The target is a SUF system NifU family Fe-S cluster assembly protein from an Erysipelotrichia bacterium.

Target sequence: MHTIKDNPILKREIMMDHYESPRNFQLSNDSFYRQIHVYSQSCQDDIHLQILINKDIIEDVRFEGKACVIATAATSIMTELIKGCSIKQANEIIENYFAMINQKEYDENLLKEAVALETIGKQANRISCATLSWNGLKELLNENEKKQSESNKN

Starting minibinder: DEEAEEEALDDDDLDAFGEIMRLLKESGFSKEDFFEAVEESDSVEDLEEFLKEKGMDGKTLKKIIKLLKEHGLFRMFKRFLRRRKRRQ

Modelled complex:
């Protein structure tokens, strides 16, 4: 079986697929979803990201918006990776994704289709597109941890 | 060797793909009809005739054909669609 890491044609096709048919591409009206708006003036990317967390599990991840191929594909792939993960697993995935973008060692089995974005880390002008929604996810998870810590101090 | 690495990182091809998809959406032309026409065509010239016969407006058609020719995307689209079919 050919790995994504060694196949530039496959990387491109994965990004095309996630752009043409983005996963989890519909926001929920349910008030229990946490939402963040991430925006990049340089790429004109405008993405709304939602997560639903229940008992330390990310049960659902959704997004909508208008963005370039790289930002849309990176977000679509992220929603599929994170859905169903514990917060601890999600943080591990996030760490590996940023390691990959920063040209450091990472676990390709953990990142799966996100490995398609590996070579974008070599293009300084595209890194913001590839990381926009991942930064939003980090912020949403940090906000959740802060709320839980404050609640437990009770 | 540099040329091989830059082909793997070709942003212009992805941008052109995104623009074609945007043009289809704006025009209201069926994405599935477009994909079918690509699959049935042996060349960009064949594709142009098929899309015209399927009712694509002249402005949209001209823009899409230009992008396909300038970026060599016809073969890439056929490969993408073959992989997409296997997953469906």
């Amino acid at each position: 079986m050919h790995t994504i890491k060694d196949n530039p044609i496959l990387k491109r096709e994965i990004m095309m697929d996630h752009y043409e048919s983005p996963r989890n591409f519909q926001l929920s009206n349910d008030s229990f979803y946490r939402q963040i708006h991430v925006y990049s003036q340089s790429c004109q990317d405008d993405i709304h990201l939602q997560i639903l967390i229940n008992k330390d599990i990310i049960e659902d991840v959704r997004f909508e918006g208008k963005a370039c191929v790289i930002a849309t594909a990176a977000t679509s792939i992220m929603t599929e990776l994170i859905k169903g993960c514990s917060i601890k697993q999600a943080n591990e995935i996030i760490e590996n994704y940023f390691a990959m973008i920063n040209q450091k060692e990472y676990d390709e089995n953990l990142l799966k289709e996100a490995v398609a974005l590996e070579t974008i880390g070599k293009q300084a002008n595209r890194i913001s597109c590839a990381t926009l929604s991942w930064n939003g996810l980090k912020e949403l998870l940090n906000e959740n941890e802060k709320k839980q810590s404050e609640s437990n101090k009770n | 060797d540099e040329e091989a690495e830059e082909e793997a990182l070709d942003d212009d091809d992805l941008d052109a793909f995104g623009e074609i998809m945007r043009l289809l959406k704006e025009s209201g032309f069926s994405k599935e009809d477009f994909f079918e026409a690509v699959e049935e065509s042996d060349s960009v010239e064949d594709l142009e005739e098929f899309l015209k016969e399927k009712g694509m407006d002249g402005k949209t058609l001209k823009k899409i054909i230009k992008l396909l020719k300038e970026h060599g995307l016809f073969r890439m689209f056929k490969r993408f669609l073959r992989r997409r079919k296997r997953r469906q």

All structures were modelled, and all effects on binding were predicted from those models rather than measured.

## Trial 1: Position 40

Our model estimated that Glu40→Asp left binding about the same. This position in the binder's third helix made no steady target contact with either side chain, and the mutation kept its charge. Elsewhere, binder Arg79 gained a salt bridge with target Glu13 and binder Arg84 settled against target Glu20, without evident benefit. The starting design remained the parent sequence.

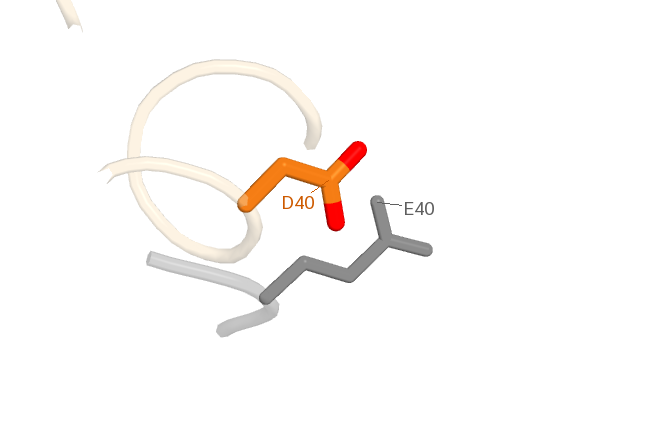
Glu40→Asp, with the old side chain in gray and the new in orange; target residues, blue in the close-ups, are too distant to appear here. Here and below, any dashes link polar atoms that lie close in one sampled model; the description keeps to bonds found in a majority of the models.

## Trial 2: Positions 35 and 79

Once Phe35→Leu + Arg79→Gln was introduced, the binder was predicted to bind far more loosely. Phe35, in the third helix, had rested against target Glu20, while Arg79, in the sixth, had lain against target Ile9 and Glu13. The variant could not be placed reliably on the target, so its contacts were unknown and neither mutation could be singled out. Both were discarded.

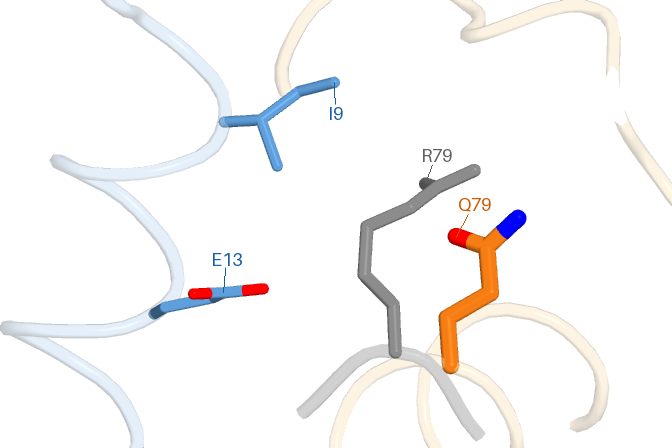
Arg79→Gln, shown with target Ile9 and Glu13.

## Trial 3: Position 17

The Phe17→Tyr substitution greatly reduced predicted affinity. Phe17, in the binder's second helix, had packed against target Met16 and Tyr19, and the variant yielded no trustworthy bound arrangement. Tyrosine adds only a hydroxyl, which suggested that this site had little room for it or no partner to satisfy it. Phe17 stayed.

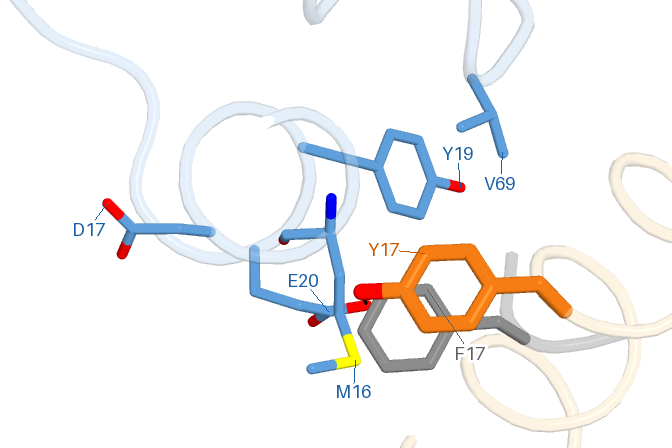
Phe17→Tyr, shown with target Met16, Asp17, Tyr19, Glu20 and Val69.

## Trial 4: Position 9

Our model estimated that Leu9→Glu boosted binding. Leu9, in a binder loop, had only grazed target Thr119, and the glutamate made no steady contact. Binder Arg79 gained a salt bridge with target Glu13, but that had also appeared in the neutral first trial. The contacts therefore did not explain the gain, although a polar residue may have suited this loop better than an underused leucine. The variant became the parent sequence.

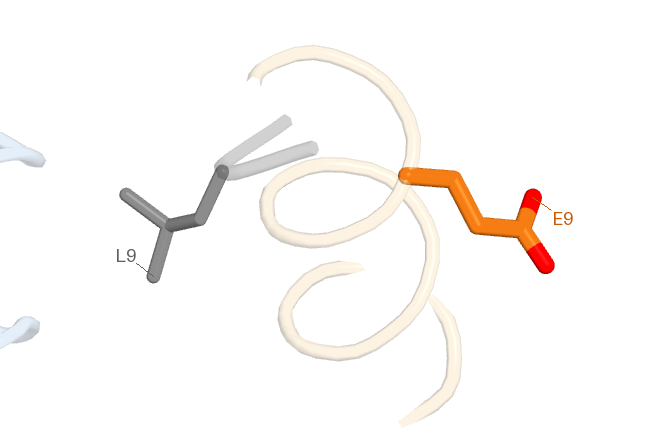
Leu9→Glu, with the old binder laid onto the new pose and no target residue near enough to draw.

## Trial 5: Position 18

With Gly18→Gln in place, the binder was expected to hold the target more loosely. Gly18, in the second helix, had only brushed target Tyr19 and Val69. Glutamine packed against both and hydrogen-bonded to the Val69 backbone, but binder Leu14 lost its own contact with Val69. The added side chain may have displaced more useful hydrophobic packing, and it was not kept.

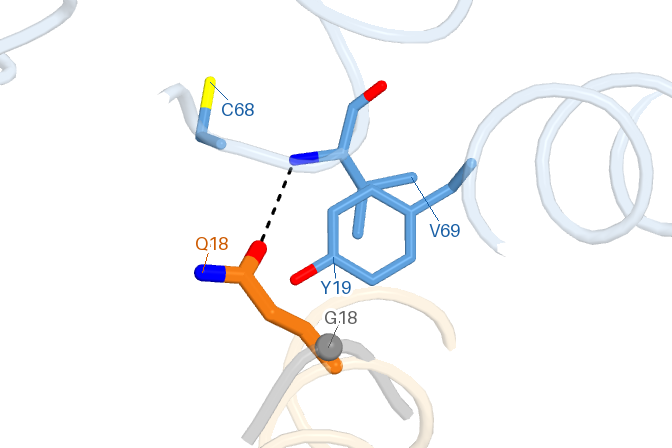
Gly18→Gln, shown with target Tyr19, Cys68 and Val69.

## Trial 6: Positions 11 and 18

The Asp11→Leu + Gly18→Glu pair reduced predicted affinity. In the binder's loop, Asp11 had touched and hydrogen-bonded to target Gln123; leucine gave up that bond and lay against Gln123 and Arg126. Glu18 reached target Tyr19, Cys68 and Val69, while binder Phe80 lost contact with target Glu20. The previous trial made position 18 a plausible cause, but the leucine's effect was not isolated. Neither mutation was retained.

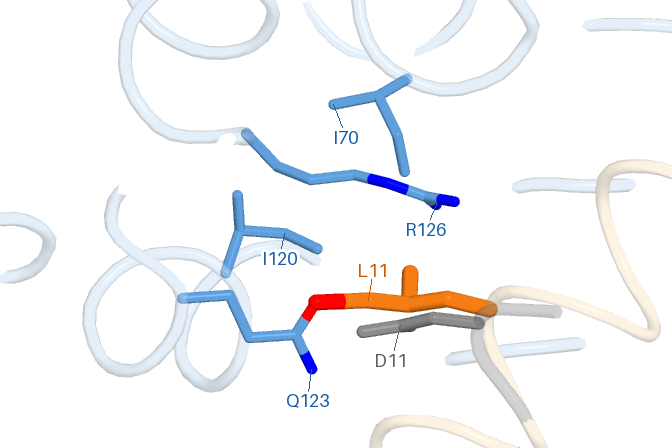
Asp11→Leu, shown with target Ile70, Ile120, Gln123 and Arg126.

## Trial 7: Positions 76 and 79

Our model estimated that Met76→Ser + Arg79→Tyr diminished binding. Both positions lay in the binder's sixth helix. Met76 had packed against target Arg12 and Met16, which the short serine scarcely reached. Tyr79 rested on target Glu13 but lacked the arginine's salt bridge to it and its contact with target Ile9. Either loss could have mattered, and the parent sequence was unchanged.

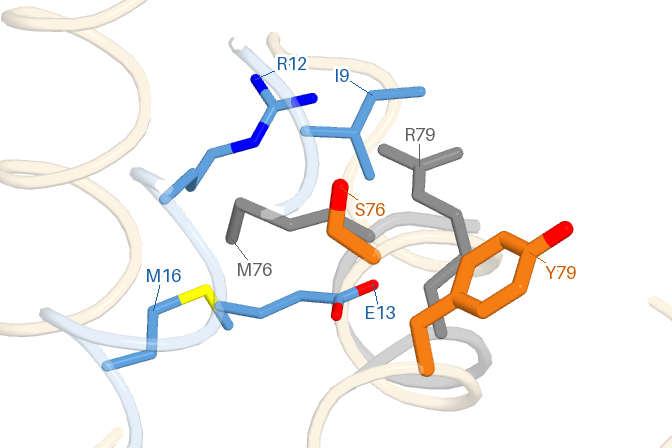
Met76→Ser + Arg79→Tyr, shown with target Ile9, Arg12, Glu13 and Met16.

## Trial 8: Position 84

After Arg84→Gln, the modelled binder bound more loosely. This sixth-helix residue exchanged a salt bridge with target Glu20 for a hydrogen bond to target Asp17. A neutral amide probably complemented this acidic stretch less well than the positively charged arginine, which was kept.

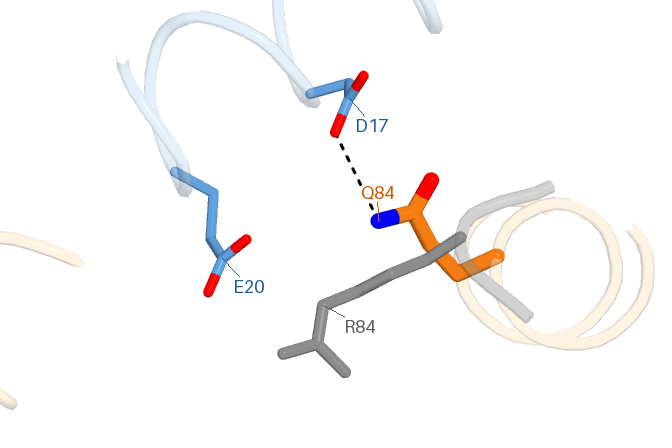
Arg84→Gln, shown with target Asp17 and Glu20.

## Trial 9: Positions 11 and 79

The Asp11→Phe + Arg79→Ser pair enhanced predicted affinity. Where the binder's aspartate had engaged target Gln123, the phenyl ring spread across Ile70, Thr119, Ile120, Gln123 and Arg126. The isoleucines and the aliphatic parts of their neighbours offered a suitable surface for a large nonpolar group. Ser79 gave up the contact with target Ile9 and replaced the salt bridge to target Glu13 with a hydrogen bond. The ring looked the likelier source of the gain, though this trial could not separate the mutations. Both entered the parent sequence.

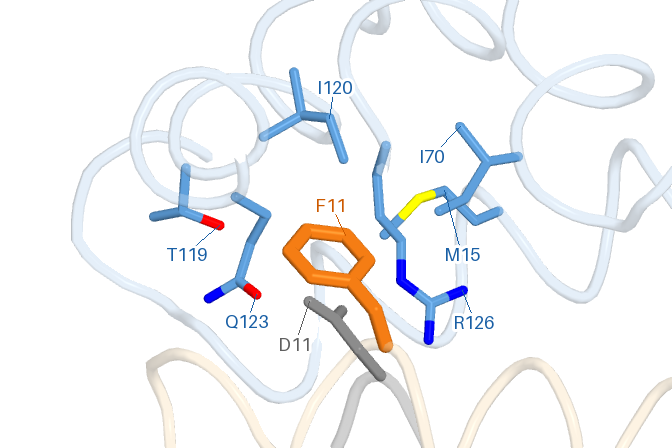
Asp11→Phe, shown with target Met15, Ile70, Thr119, Ile120, Gln123 and Arg126.

## Trial 10: Position 12

Our model estimated that Asp12→Ala strengthened binding. Asp12, in the binder's second helix, had formed a salt bridge with target Arg126, which alanine hardly touched. The contacts alone did not account for the result. Alanine may have stabilized the helix or eased repulsion within this very acidic binder segment. The mutation was carried forward.

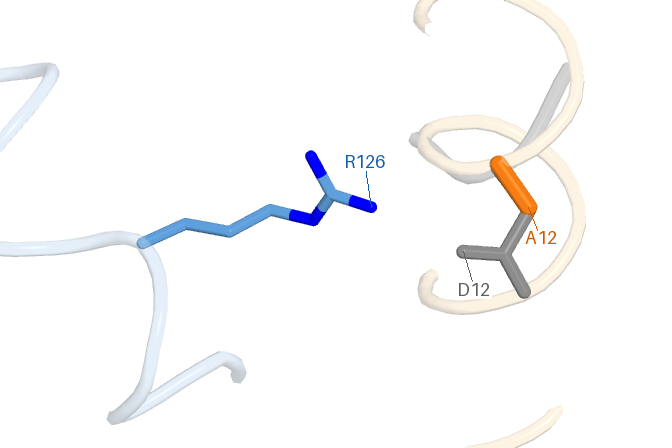
Asp12→Ala, shown with target Arg126.

## Trial 11: Positions 17 and 35

Once Phe17→Leu + Phe35→Trp was introduced, predicted binding became far looser. Leu17 still met target Met16 and Tyr19, and Trp35 added contact with Met16 and a hydrogen bond to Glu20 while still resting against the latter. Some contacts appeared elsewhere, but binder Lys31 and Arg83 stopped packing against target Glu20 and Glu13, respectively, and binder Glu3 lost its salt bridge to target Lys122. Binder Lys25 also approached the like-charged target Lys66. The altered shapes may have shifted the whole fit, though neither mutation could be blamed alone. Both phenylalanines were retained.

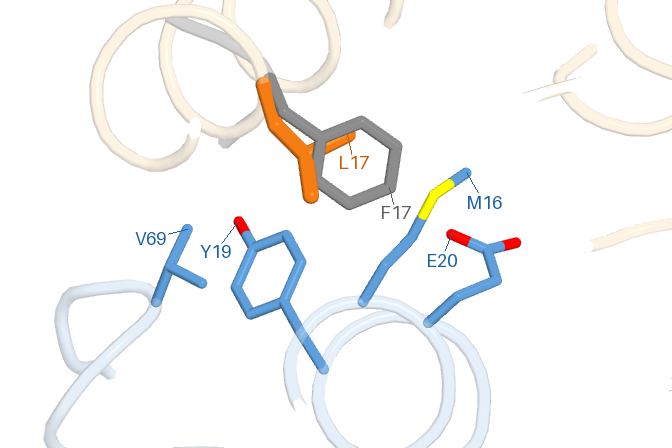
Phe17→Leu, shown with target Met16, Tyr19, Glu20 and Val69.

## Trial 12: Position 11

The Phe11→Asn substitution lowered predicted affinity. In the parent sequence, this loop residue covered target Met15, Ile70, Thr119, Ile120, Gln123 and Arg126, whereas asparagine offered only a hydrogen bond to Gln123. A new salt bridge from binder Asp10 to target Arg12 and a hydrogen bond from binder Lys31 to the target Glu20 backbone did not compensate. As a lone mutation, this supported the value of the ring's broad packing, and Phe11 stayed.

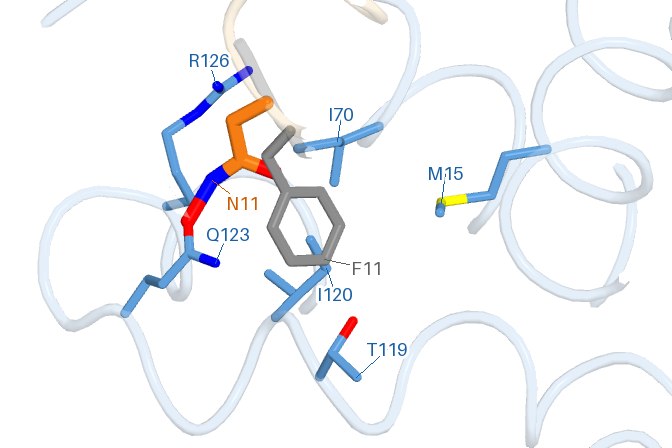
Phe11→Asn, shown with target Met15, Ile70, Thr119, Ile120, Gln123 and Arg126.

## Trial 13: Positions 8 and 84

Our model estimated that Ala8→Met + Arg84→Lys weakened binding. In the binder's first helix, Met8 only skimmed target Gln123, as alanine had, and Lys84 preserved the salt bridge with target Glu20. The losses lay elsewhere: binder Glu3, Glu7 and Phe11 parted from target Lys122, Thr119 and Met15, respectively. The larger methionine may have disturbed that end of the binder, but a cost from lysine could not be excluded. Both were dropped.

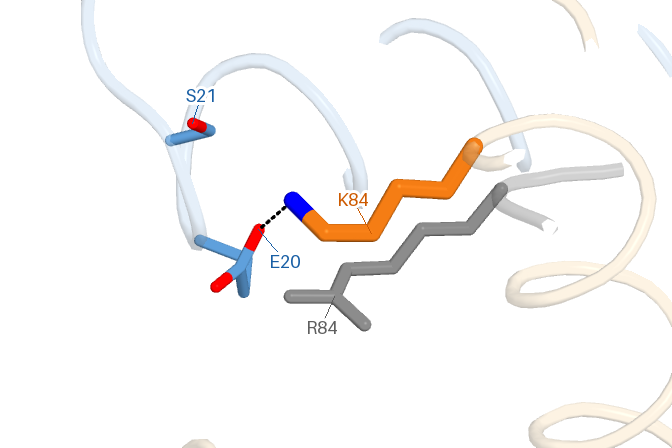
Arg84→Lys, shown with target Glu20 and Ser21.

## Trial 14: Positions 3 and 83

With Glu3→Ala + Arg83→Tyr, the binder was predicted to bind far more tightly. Ala3, in the first helix, gave up the salt bridge to target Lys122 and made no steady contact. In the sixth helix, Arg83 had rested on target Glu13, whereas tyrosine stretched across Leu10, Glu13, Ile14 and Asp17. A ring with a polar tip plausibly suited this mixture of hydrophobic and acidic residues, although its contribution was not isolated.

The binder's loop also resettled. The backbones of Glu9 and Asp10 hydrogen-bonded to target Gln123 and Arg126, respectively, and Phe11 traded target Met15 and Ile70 for Arg12. Both mutations joined the parent sequence.

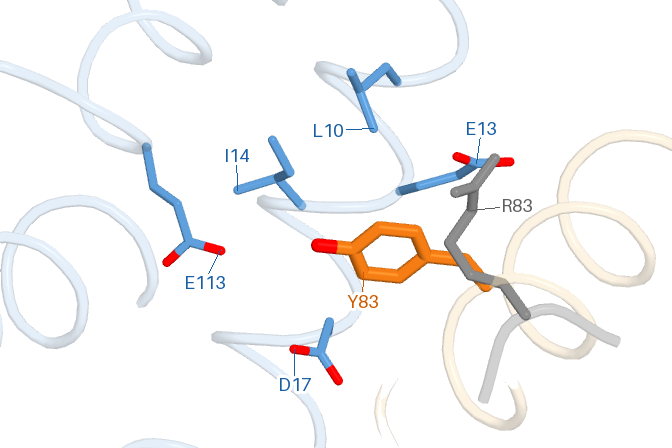
Arg83→Tyr, shown with target Leu10, Glu13, Ile14, Asp17 and Glu113.

## Trial 15: Position 18

The Gly18→Asp substitution reduced predicted affinity. Unlike the binder's glycine, aspartate hydrogen-bonded to target Tyr19 and pressed against Val69, while binder Arg86 lost its salt bridge to target Glu13. As with glutamine and glutamate, added local contact came with a loss elsewhere, suggesting that these side chains disturbed a close approach. Gly18 was kept.

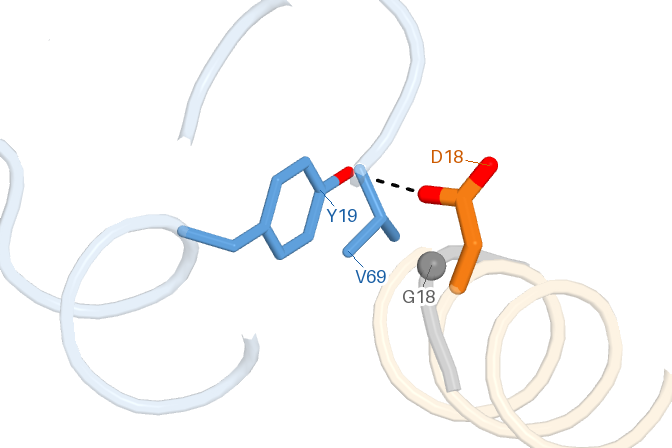
Gly18→Asp, shown with target Tyr19 and Val69.

## The final design

The best design came from trial 14 and carried Glu3→Ala + Leu9→Glu + Asp11→Phe + Asp12→Ala + Arg79→Ser + Arg83→Tyr. It was predicted to bind far better than the starting design, with a confidently modelled interface.

Final sequence: DEAAEEEAEDFADLDAFGEIMRLLKESGFSKEDFFEAVEESDSVEDLEEFLKEKGMDGKTLKKIIKLLKEHGLFRMFKSFLRYRKRRQ

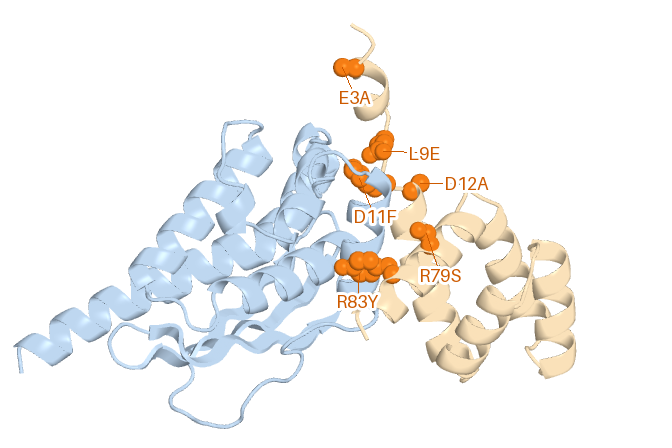
The final complex, with the target in pale blue, the binder in pale orange and side chains differing from the start as orange spheres.

## What the predictions favored

The predictions favored broad aromatic packing: binder Phe11 against target Arg12, Thr119, Ile120 and Gln123; Phe17 against Met16 and Tyr19; and Tyr83 along Leu10, Glu13, Ile14 and Asp17. Binder Leu14, Met21, Phe35, Met76 and Phe80 completed the nonpolar face, largely around target Met16, Tyr19 and Glu20, though none was tested alone.

Complementary charges surrounded that face. Binder Lys31 and Arg84 paired with target Glu20, Arg86 with Glu13 and Arg87 with Asp17, while binder Glu9 and Asp13 met target Arg12 and Asp15 met Arg126. Of these salt bridges, only Arg84's was removed by a lone mutation, and the result favored a positive charge there. Those from binder positions 3, 12 and 79 proved dispensable.

The predictions argued against a small polar residue at binder position 11, a hydroxyl on Phe17, and the polar side chains tried in place of Gly18. Changes to Phe35 also warranted caution, since both belonged to pairs that fared far worse. Extra hydrogen bonds were of little predicted value when they came at the expense of the existing fit.